Scientist: The target is a DUF1476 domain-containing protein from Rhodospirillales: MSNSFNDREKAFESKFSHDQETDFKINARRNKLLGLWAAGKLGLSDDEADAYAQEVVKADFEEVGHDDVVRKVLADFTEKGIDISKHLIETELLKLTAVAREQVVSKE

The starting binder is an antibody Fv: VH: QVQLLESGAELARPGASVKLSCKASGYDFTDHILQWVRQRPGQGLEWIGAIAPEYDAARYSQKFKGKATLTADTSSSTASMQLSSLASEDSAVYYCAREEDYMDYWGQGTSVTVSS VL: DIQMTQSPSSLSASLGGKVTITCKANQDTSNYLAWYQHKPGKGPRLLIYYASRLASGISSRFSGSGSGRDYSFSISNLEPEDAATYYCLQGLNNRFTFGGGTKLEIK

Predicted complex (target, then binder):
């Protein structure tokens, strides 16, 4: 009984509170997911895809938001002649942010 | 109980590099962000950067980009900070701290002294 | 990075009194603002997070307020144990900046 009530109260607090640690984790997972998506477009597989995804994760360190990550992926697509626009990358990023949020929150 | 055990004091020459470590115990290392903060003698606290150990993902204060490099080794539950191109102004006490909504557990601090 | 201006840099106050410390950011921090107490020989202690939320186990004599760029921190009914240096910390987008600190002396 007490565990059920506490679980509901905790869920409300998590839903309505800003949690900087959770946001950090969500952004890191989102960048990994985008990197894997981009690696697929680049024709990378297995270990190469994982290595590329790690490069994307590390790219998000200089600016507010996600501009560094989008610029990196766009530059890599341009170098390989892949015709995917900045707007499409940003659209995919938004979709993957929601996926990452669900994945991080459900594990907590 | 949560503990953050930092490596021992460092004495370095100008231009050298040092690597400081922070070994975590008492919790799942991958569940929490680790922060790095310094305090120069007679000065206030300065945030250096943070690392998410699960993804080895780091963020840095603008002042410390190129100076500090943060990594994490989940197999040893150890976060590390490498300080490069040391100068006298890098002499300070360096802290690691765990974040759970806030920096709630702090290491004991590592003294770094840069002298010629 | 966001710049934080904390004032005053030091102050002196009497037991039982009230003090207020301010921090001003050069851009909106969206309430990602915390207040820490730091005493020599101890690690910093969190008092207030998310601008106004009292940390677990912290006396209600401590309070925080503000939004946007302008934040305030107050200690009421001052006690001898309140002598310390106090810092604001902004944390928007998981990038942090400490204020310069305020050294509080109790007369």
């Amino acid at each position: 009984m007490s565990n059920s009530f506490n679980d509901r109260e905790k869920a409300f607090e998590s839903k309505f509170s800003h949690d900087q640690e959770t946001d950090f984790k969500i952004n890191a997972r989102r960048n990994k997911l985008l990197g894997l998506w981009a690696a697929g477009k680049l024709g990378l597989s297995d270990d190469e895809a994982d290595a590329y995804a790690q490069e994307v994760v590390k790219a998000d360190f200089e600016e507010v938001g996600h501009d560094d990550v989008v610029r990196k992926v766009l530059a890599d697509f341009t170098e390989k002649g892949i015709d995917i626009s900045k707007h499409l990358i940003e659209t995919e990023l938004l979709k993957l942010t929601a996926v990452a949020r669900e994945q991080v929150v459900s594990k907590e | 109980q949560v503990q953050l055990l930092e490596s021992g004091a460092e004495l370095a020459r100008p231009g050298a590099s040092v690597k400081l470590s922070c070994k975590a115990s008492g919790y799942d290392f991958t569940d929490h962000i680790l922060q790095w903060v310094r305090q120069r003698p007679g000065q206030g606290l300065e945030w250096i950067g943070a690392i998410a150990p699960e993804y080895d993902a780091a963020r840095y204060s603008q002042k410390f980009k190129g100076k500090a490099t943060l990594t994490a080794d989940t197999s040893s539950s150890t976060a590390s900070m490498q300080l490069s191109s040391l100068a006298s102004e890098d002499s300070a006490v360096y802290y690691c701290a765990r974040e759970e909504d806030y920096m709630d557990y702090w290491g004991q601090g590592t003294s770094v002294t840069v002298s010629s | 990075d966001i710049q934080m201006t904390q004032s005053p840099s030091s102050l002196s106050a009497s037991l039982g009194g009230k003090v207020t410390i301010t921090c001003k950011a050069n851009q909106d921090t969206s309430n990602y603002l915390a207040w820490y107490q730091h005493k020599p020989g101890k690690g910093p202690r969190l008092l207030i997070y998310y601008a106004s939320r009292l940390a677990s186990g912290i006396s209600s004599r401590f309070s925080g307020s503000g939004s946007g760029r302008d934040y305030s921190f107050s200690i009421s009914n001052l006690e001898p144990e309140d002598a310390a240096t106090y810092y604001c910390l902004q944390g928007l987008n998981n990038r942090f900046t400490f204020g310069g600190g305020t050294k509080l002396e109790i007369k």

Where do they meet?

Colleague: On a mostly helical surface that includes Q20, E21, F24, K25, A28, R29 and K32. Target residues have no prefix, while H: and L: mark the antibody's heavy and light chains, each numbered sequentially. All structures and binding effects here are computed, not measured.

Scientist: Does H:D31F make a better or a worse binder?

Colleague: Neither; the prediction is comparable. This CDR-H1 residue hydrogen-bonds to K25 through its backbone, which survives the swap. The ring gains contact with E108, but H:K65 loses E62. We keep the starting design.

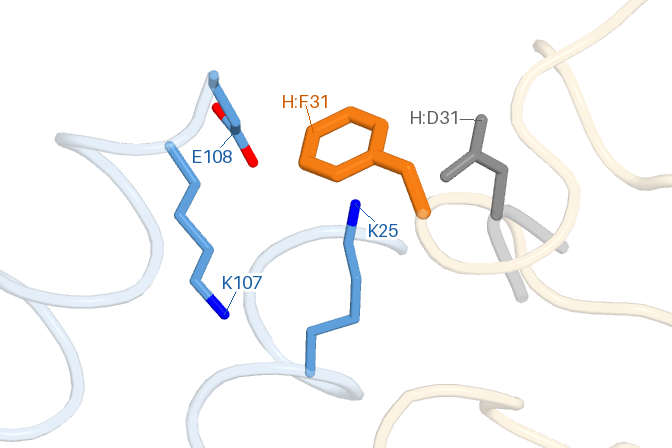
H:D31F near K25, K107 and E108, with the old side chain gray, the new one orange and the target blue. Each close-up shows one of several predicted models, with close polar atoms joined by dashes; only those that persist from model to model count as bonds in the text.

Scientist: Would H:R59D bind better or worse?

Colleague: Worse, by prediction, and with no reliable pose. The CDR-H2 arginine lies against F24, and a short, charged aspartate probably cannot cover that ring.

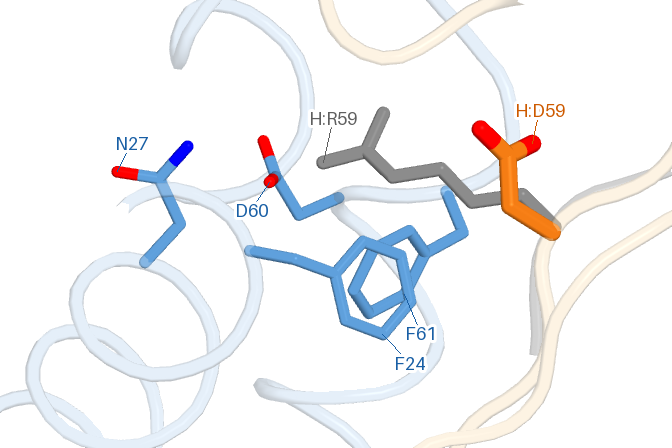
H:R59D with F24, N27, D60 and F61.

Scientist: Good or bad for binding: H:D101S?

Colleague: Good, as modelled, so this becomes the working design. The CDR-H3 aspartate has no stable contact and serine only grazes S17, which explains little. Shedding a negative charge near the target's acidic residues may help.

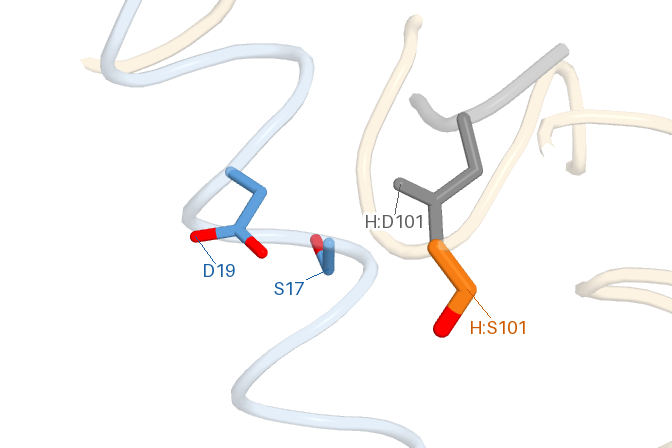
H:D101S with S17 and D19.

Scientist: Would H:H32W+H:E99H+L:N93W bind any differently?

Colleague: Yes, far more weakly in the prediction, with no dependable pose. H:H32 hydrogen-bonds to E21 and H:E99 rests against it, while L:N93 has no regular partner. Larger rings may crowd E21, but I cannot single out one substitution.

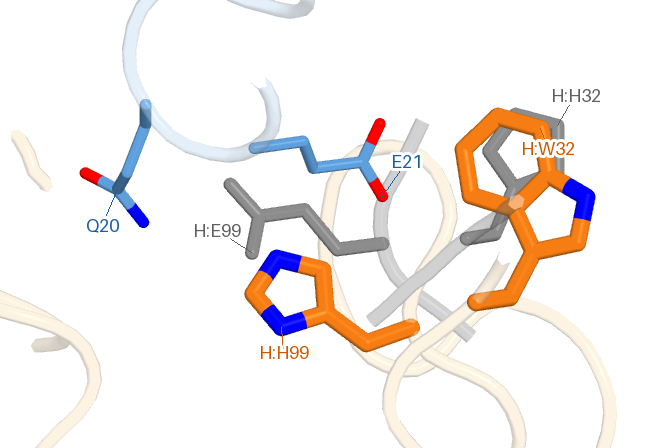
H:E99H+H:H32W with Q20 and E21.

Scientist: Is H:S101G+L:G91Y+L:N94Q a better or a worse binder?

Colleague: A much worse one, computationally, and its placement is uncertain. H:S101 grazes S17, and in CDR-L3, L:G91 skims Q20 and L:N94 meets F24. Tyrosine may not fit where glycine sat, though any of the three could be responsible.

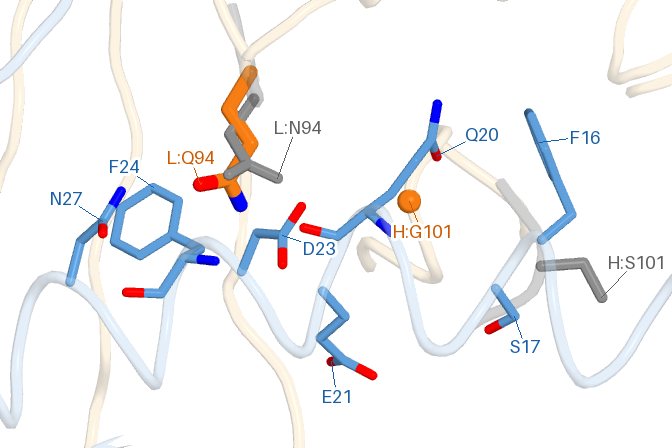
L:N94Q+H:S101G laid onto the earlier pose, near S17, Q20, E21 and F24.

Scientist: Would H:E54D bind better or worse than the working design?

Colleague: The prediction is worse. The CDR-H2 glutamate forms a salt bridge with K107. Aspartate, one carbon shorter, finds no lasting partner in this setting, and H:H32 loses its hydrogen bond to E21.

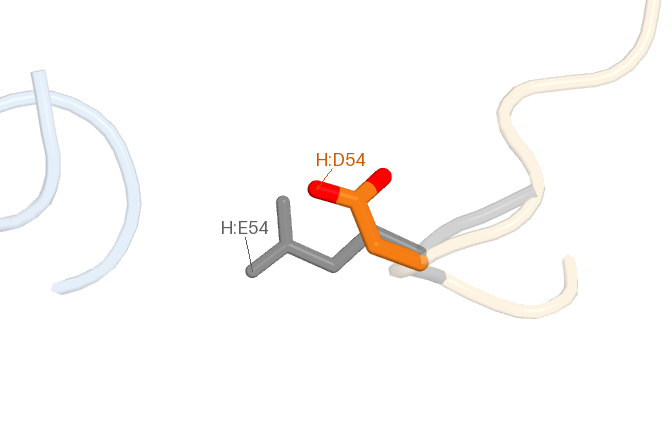
H:E54D with the old binder laid onto the new pose and no target residue close enough to draw.

Scientist: Good or bad: L:Y49M+L:R53F+L:N94Y?

Colleague: Neither, as computed, so we leave it. L:F53 gains contact with E9, F12 and E13, and L:Y94 extends from F24 to Q20 and E21. Lost hydrogen bonds may offset this: methionine at framework position L:49 cannot keep tyrosine's bond to E13, and H:H32 loses its bond to E21.

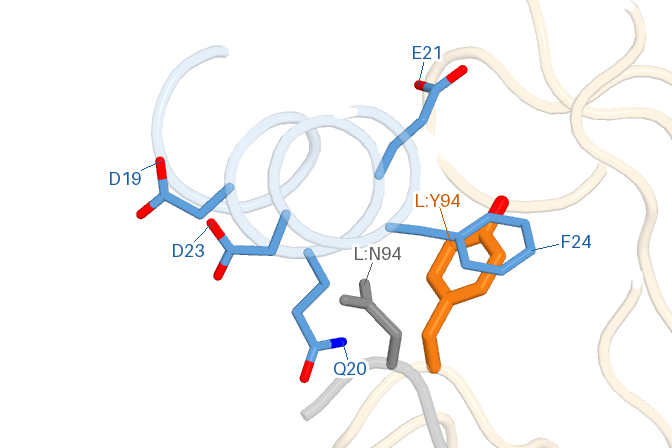
L:N94Y with Q20, E21 and F24.

Scientist: Does H:I51F+H:E100Q+L:Y49F change binding?

Colleague: Yes, it is predicted to weaken, and the pose moves. H:51 has no steady contact either way, H:100 gives up a backbone hydrogen bond to S17, and L:49 loses E13. L:N93 picks up V64, but H:D56 releases Q54 and L:Y50 leaves F16.

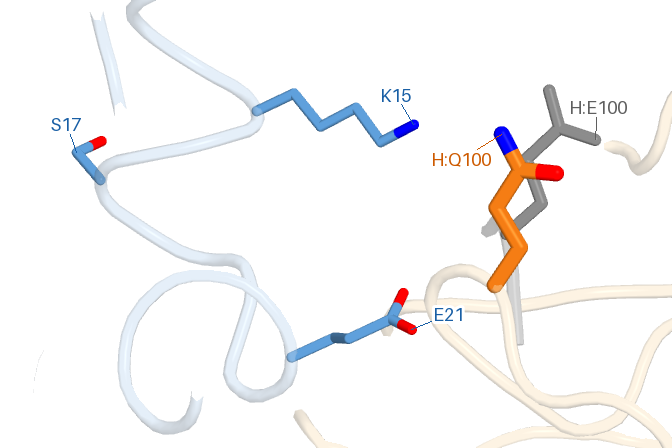
H:E100Q with K15, S17 and E21.

Scientist: Does H:A58W+L:Y50V+L:R53D make a better or a worse binder?

Colleague: Far worse in the model, which cannot settle on a pose. H:A58 just reaches F24 and F61, L:Y50 in CDR-L2 lies on F16, and L:R53 has no firm contact. Crowding by tryptophan or loss of the tyrosine ring could each contribute.

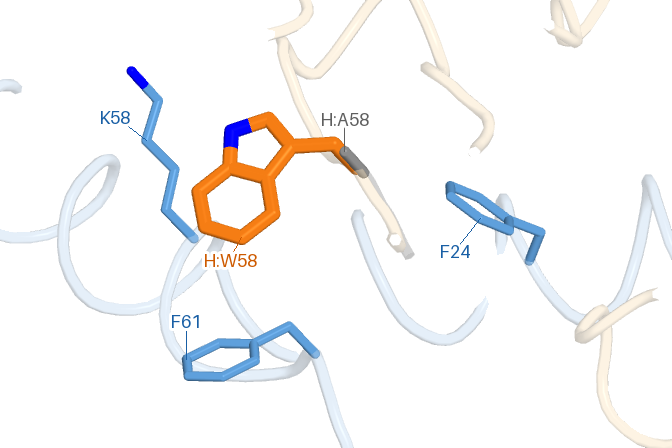
H:A58W with F24, K58 and F61.

Scientist: Would H:D56N+H:E99Q+L:N94F bind better or worse?

Colleague: Better, by prediction, and we carry all three forward. L:F94 covers Q20, E21 and F24, where asparagine met only F24, and H:Q99 removes a negative charge beside E21. H:I33 gains K25 and H:A57 gains A28. Together these apparently outweigh lost hydrogen bonds from H:56 to Q54, and from H:H32 and H:I33 to E21.

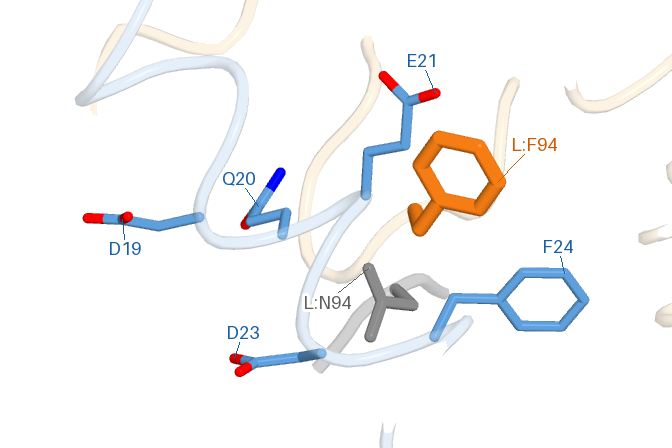
L:N94F with Q20, E21 and F24.

Scientist: Good or bad: H:E54D+H:Y55V+H:S101K?

Colleague: Good, as modelled; it is the new working design. H:54 trades its K107 salt bridge for one with R29. H:V55 keeps tyrosine's contacts with A28 and R29, adding K32 and a backbone hydrogen bond to Q54. H:K101 reaches H18 and H:K65 pairs with E62, though H:A52 loosens from F24. Since H:E54D hurt alone, its effect seems to depend on context, perhaps on the smaller neighbour.

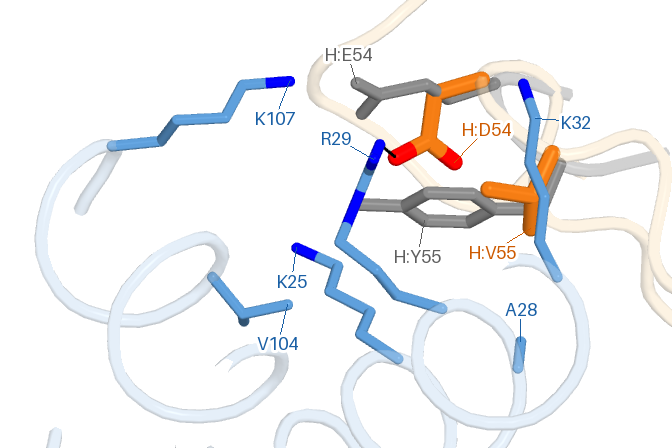
H:Y55V+H:E54D with A28, R29, K32 and K107.

Scientist: Would H:T30E+H:D54Y+L:Y49K bind any differently?

Colleague: No, essentially the same in the prediction, so it is not kept. H:E30 gains a salt bridge with K107, while H:Y54 turns the R29 bridge into simple packing, possibly an even trade. L:49 stays unengaged. H:Q99 gains a hydrogen bond to E21, but H:E100 brings a like charge close to it.

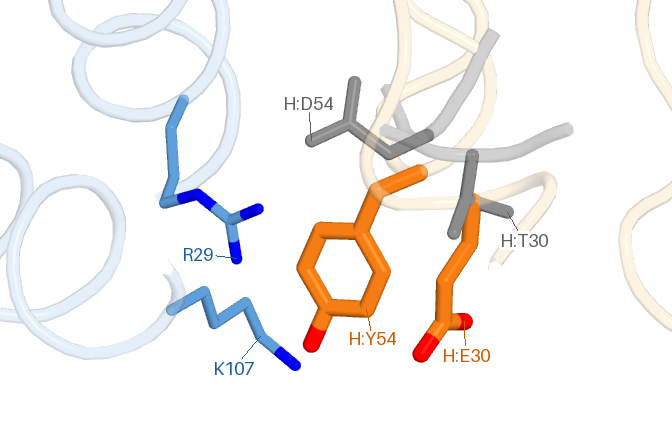
H:D54Y+H:T30E with R29 and K107.

Scientist: Is H:A57V+H:R59D+L:R95E a better or a worse binder?

Colleague: Much worse, as computed, with no trustworthy pose. H:A57 sits against A28, H:R59 covers F24, and L:R95 forms a salt bridge with E62. H:R59D already hurt alone, and reversing the charge at L:95 plausibly adds repulsion.

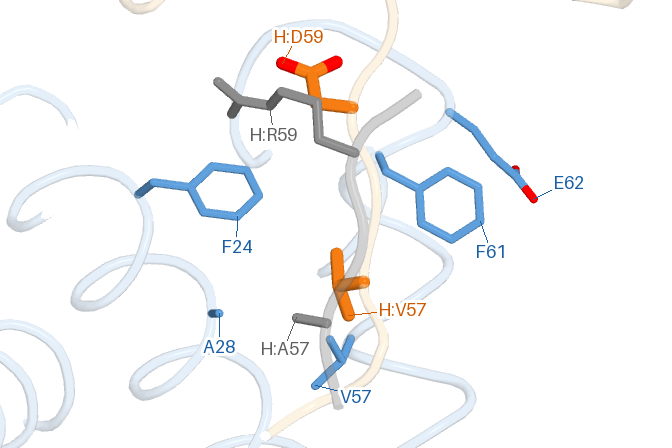
H:A57V+H:R59D with F24, A28, F61 and E62.

Scientist: Would H:R59G+L:Y50F+L:R53L bind better or worse?

Colleague: Far worse, the model says. L:F50 keeps F16, and both new light-chain residues pack against E13, but glycine at H:59 scarcely reaches F24. That again suggests F24 needs the long side chain, though this variant does not isolate it.

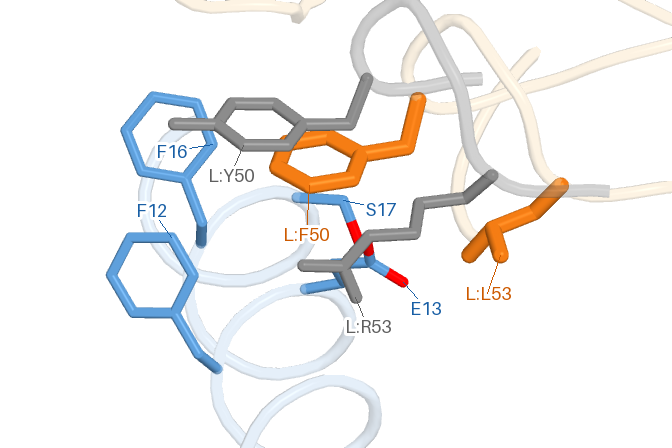
L:Y50F+L:R53L with F12, E13 and F16.

Scientist: Good or bad: H:D54S+L:Y50H?

Colleague: Bad, by prediction. Uncharged serine loses the R29 salt bridge, and histidine meets E13 instead of F16. The H:K65 bridge to E62 and the L:F94 contact with Q20 also disappear. Either substitution could matter.

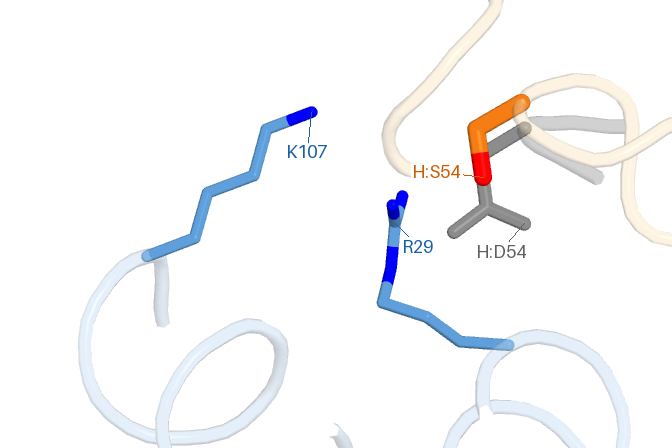
H:D54S with R29 and K107.

Scientist: Would H:Q99E change binding?

Colleague: Yes, predicted binding is weaker. Both residues lie against E21 and are nearly the same shape, so repulsion between the two carboxylates is the likely cause. This reversal isolates the value of glutamine here.

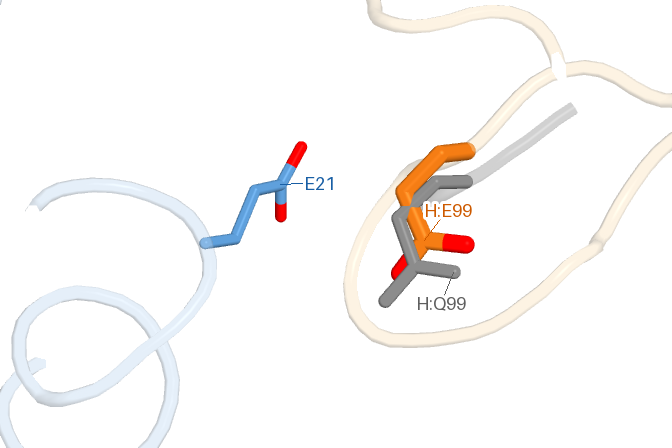
H:Q99E with E21.

Scientist: Does H:N56L+H:K101H+L:L92N make a better or a worse binder?

Colleague: Neither; it is modelled as comparable, and the working design stands. H:L56 sits more closely on Q54, H:H101 exchanges H18 for S17 and a backbone hydrogen bond to E21, and L:N92 hydrogen-bonds to Q20. The contacts do not explain why nothing is gained.

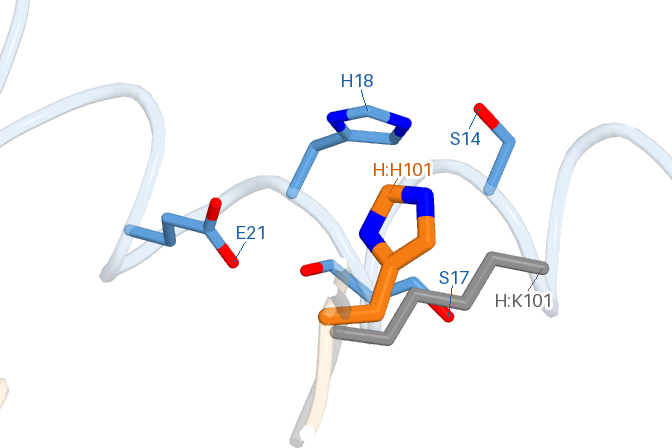
H:K101H with S17, H18 and E21.

Scientist: Would H:A52L+H:E100K bind better or worse?

Colleague: Better, in the prediction, and we keep both. Alanine in CDR-H2 only brushes F24, whereas leucine packs against K25. H:100 goes from an unpartnered acid to a lysine just reaching E21, and H:Q99 gains a hydrogen bond to E21. Packing and charge may both contribute.

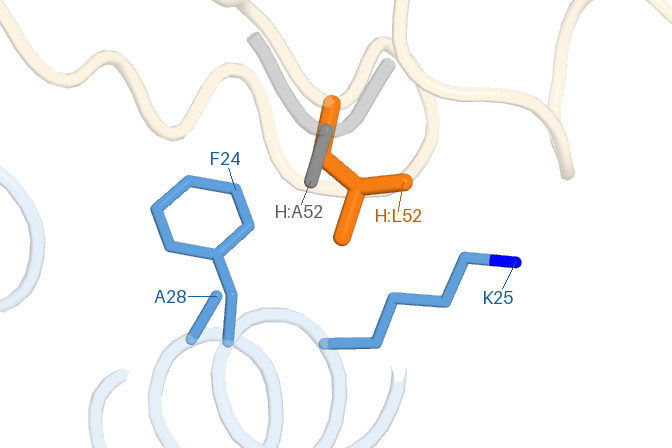
H:A52L with F24, K25 and A28.

Scientist: Which design comes out best overall?

Colleague: That one, carrying H:A52L+H:E54D+H:Y55V+H:D56N+H:E99Q+H:E100K+H:D101K+L:N94F. It is predicted to bind far better than the start, with a confidently modelled interface: VH: QVQLLESGAELARPGASVKLSCKASGYDFTDHILQWVRQRPGQGLEWIGAILPDVNAARYSQKFKGKATLTADTSSSTASMQLSSLASEDSAVYYCARQKKYMDYWGQGTSVTVSS VL: DIQMTQSPSSLSASLGGKVTITCKANQDTSNYLAWYQHKPGKGPRLLIYYASRLASGISSRFSGSGSGRDYSFSISNLEPEDAATYYCLQGLNFRFTFGGGTKLEIK

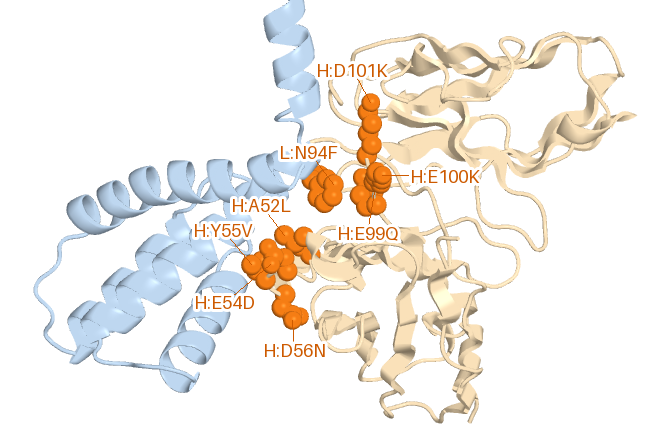
The final complex, with the target pale blue, the binder pale orange and side chains that differ from the start as orange spheres.

Scientist: So what does this target want from a binder?

Colleague: The predictions favor covering F24 with H:I33, the long arginine at H:59 and an aromatic ring at L:94. Near E21, they favor neutral or positive CDR-H3 residues: glutamine at H:99 and lysines at H:100 and H:101. The basic patch suits acids, with H:D54 pairing with R29 and K107, and H:D31 with K107. Aliphatic H:L52 and H:V55 lie along K25, A28, R29 and K32, while L:R95 meets an acidic loop, finally at E63. Backbone hydrogen bonds from H:31 to K25, H:56 to Q54, and L:91 and L:93 to Q20 complete the interface.

The predictions argue against acids at H:99 and H:101, and against shortening H:59. Bulky rings at H:32, H:58 or L:91, and removing the tyrosine at L:50, also look risky. That evidence comes only from combined substitutions, as does the support for most of the retained ones.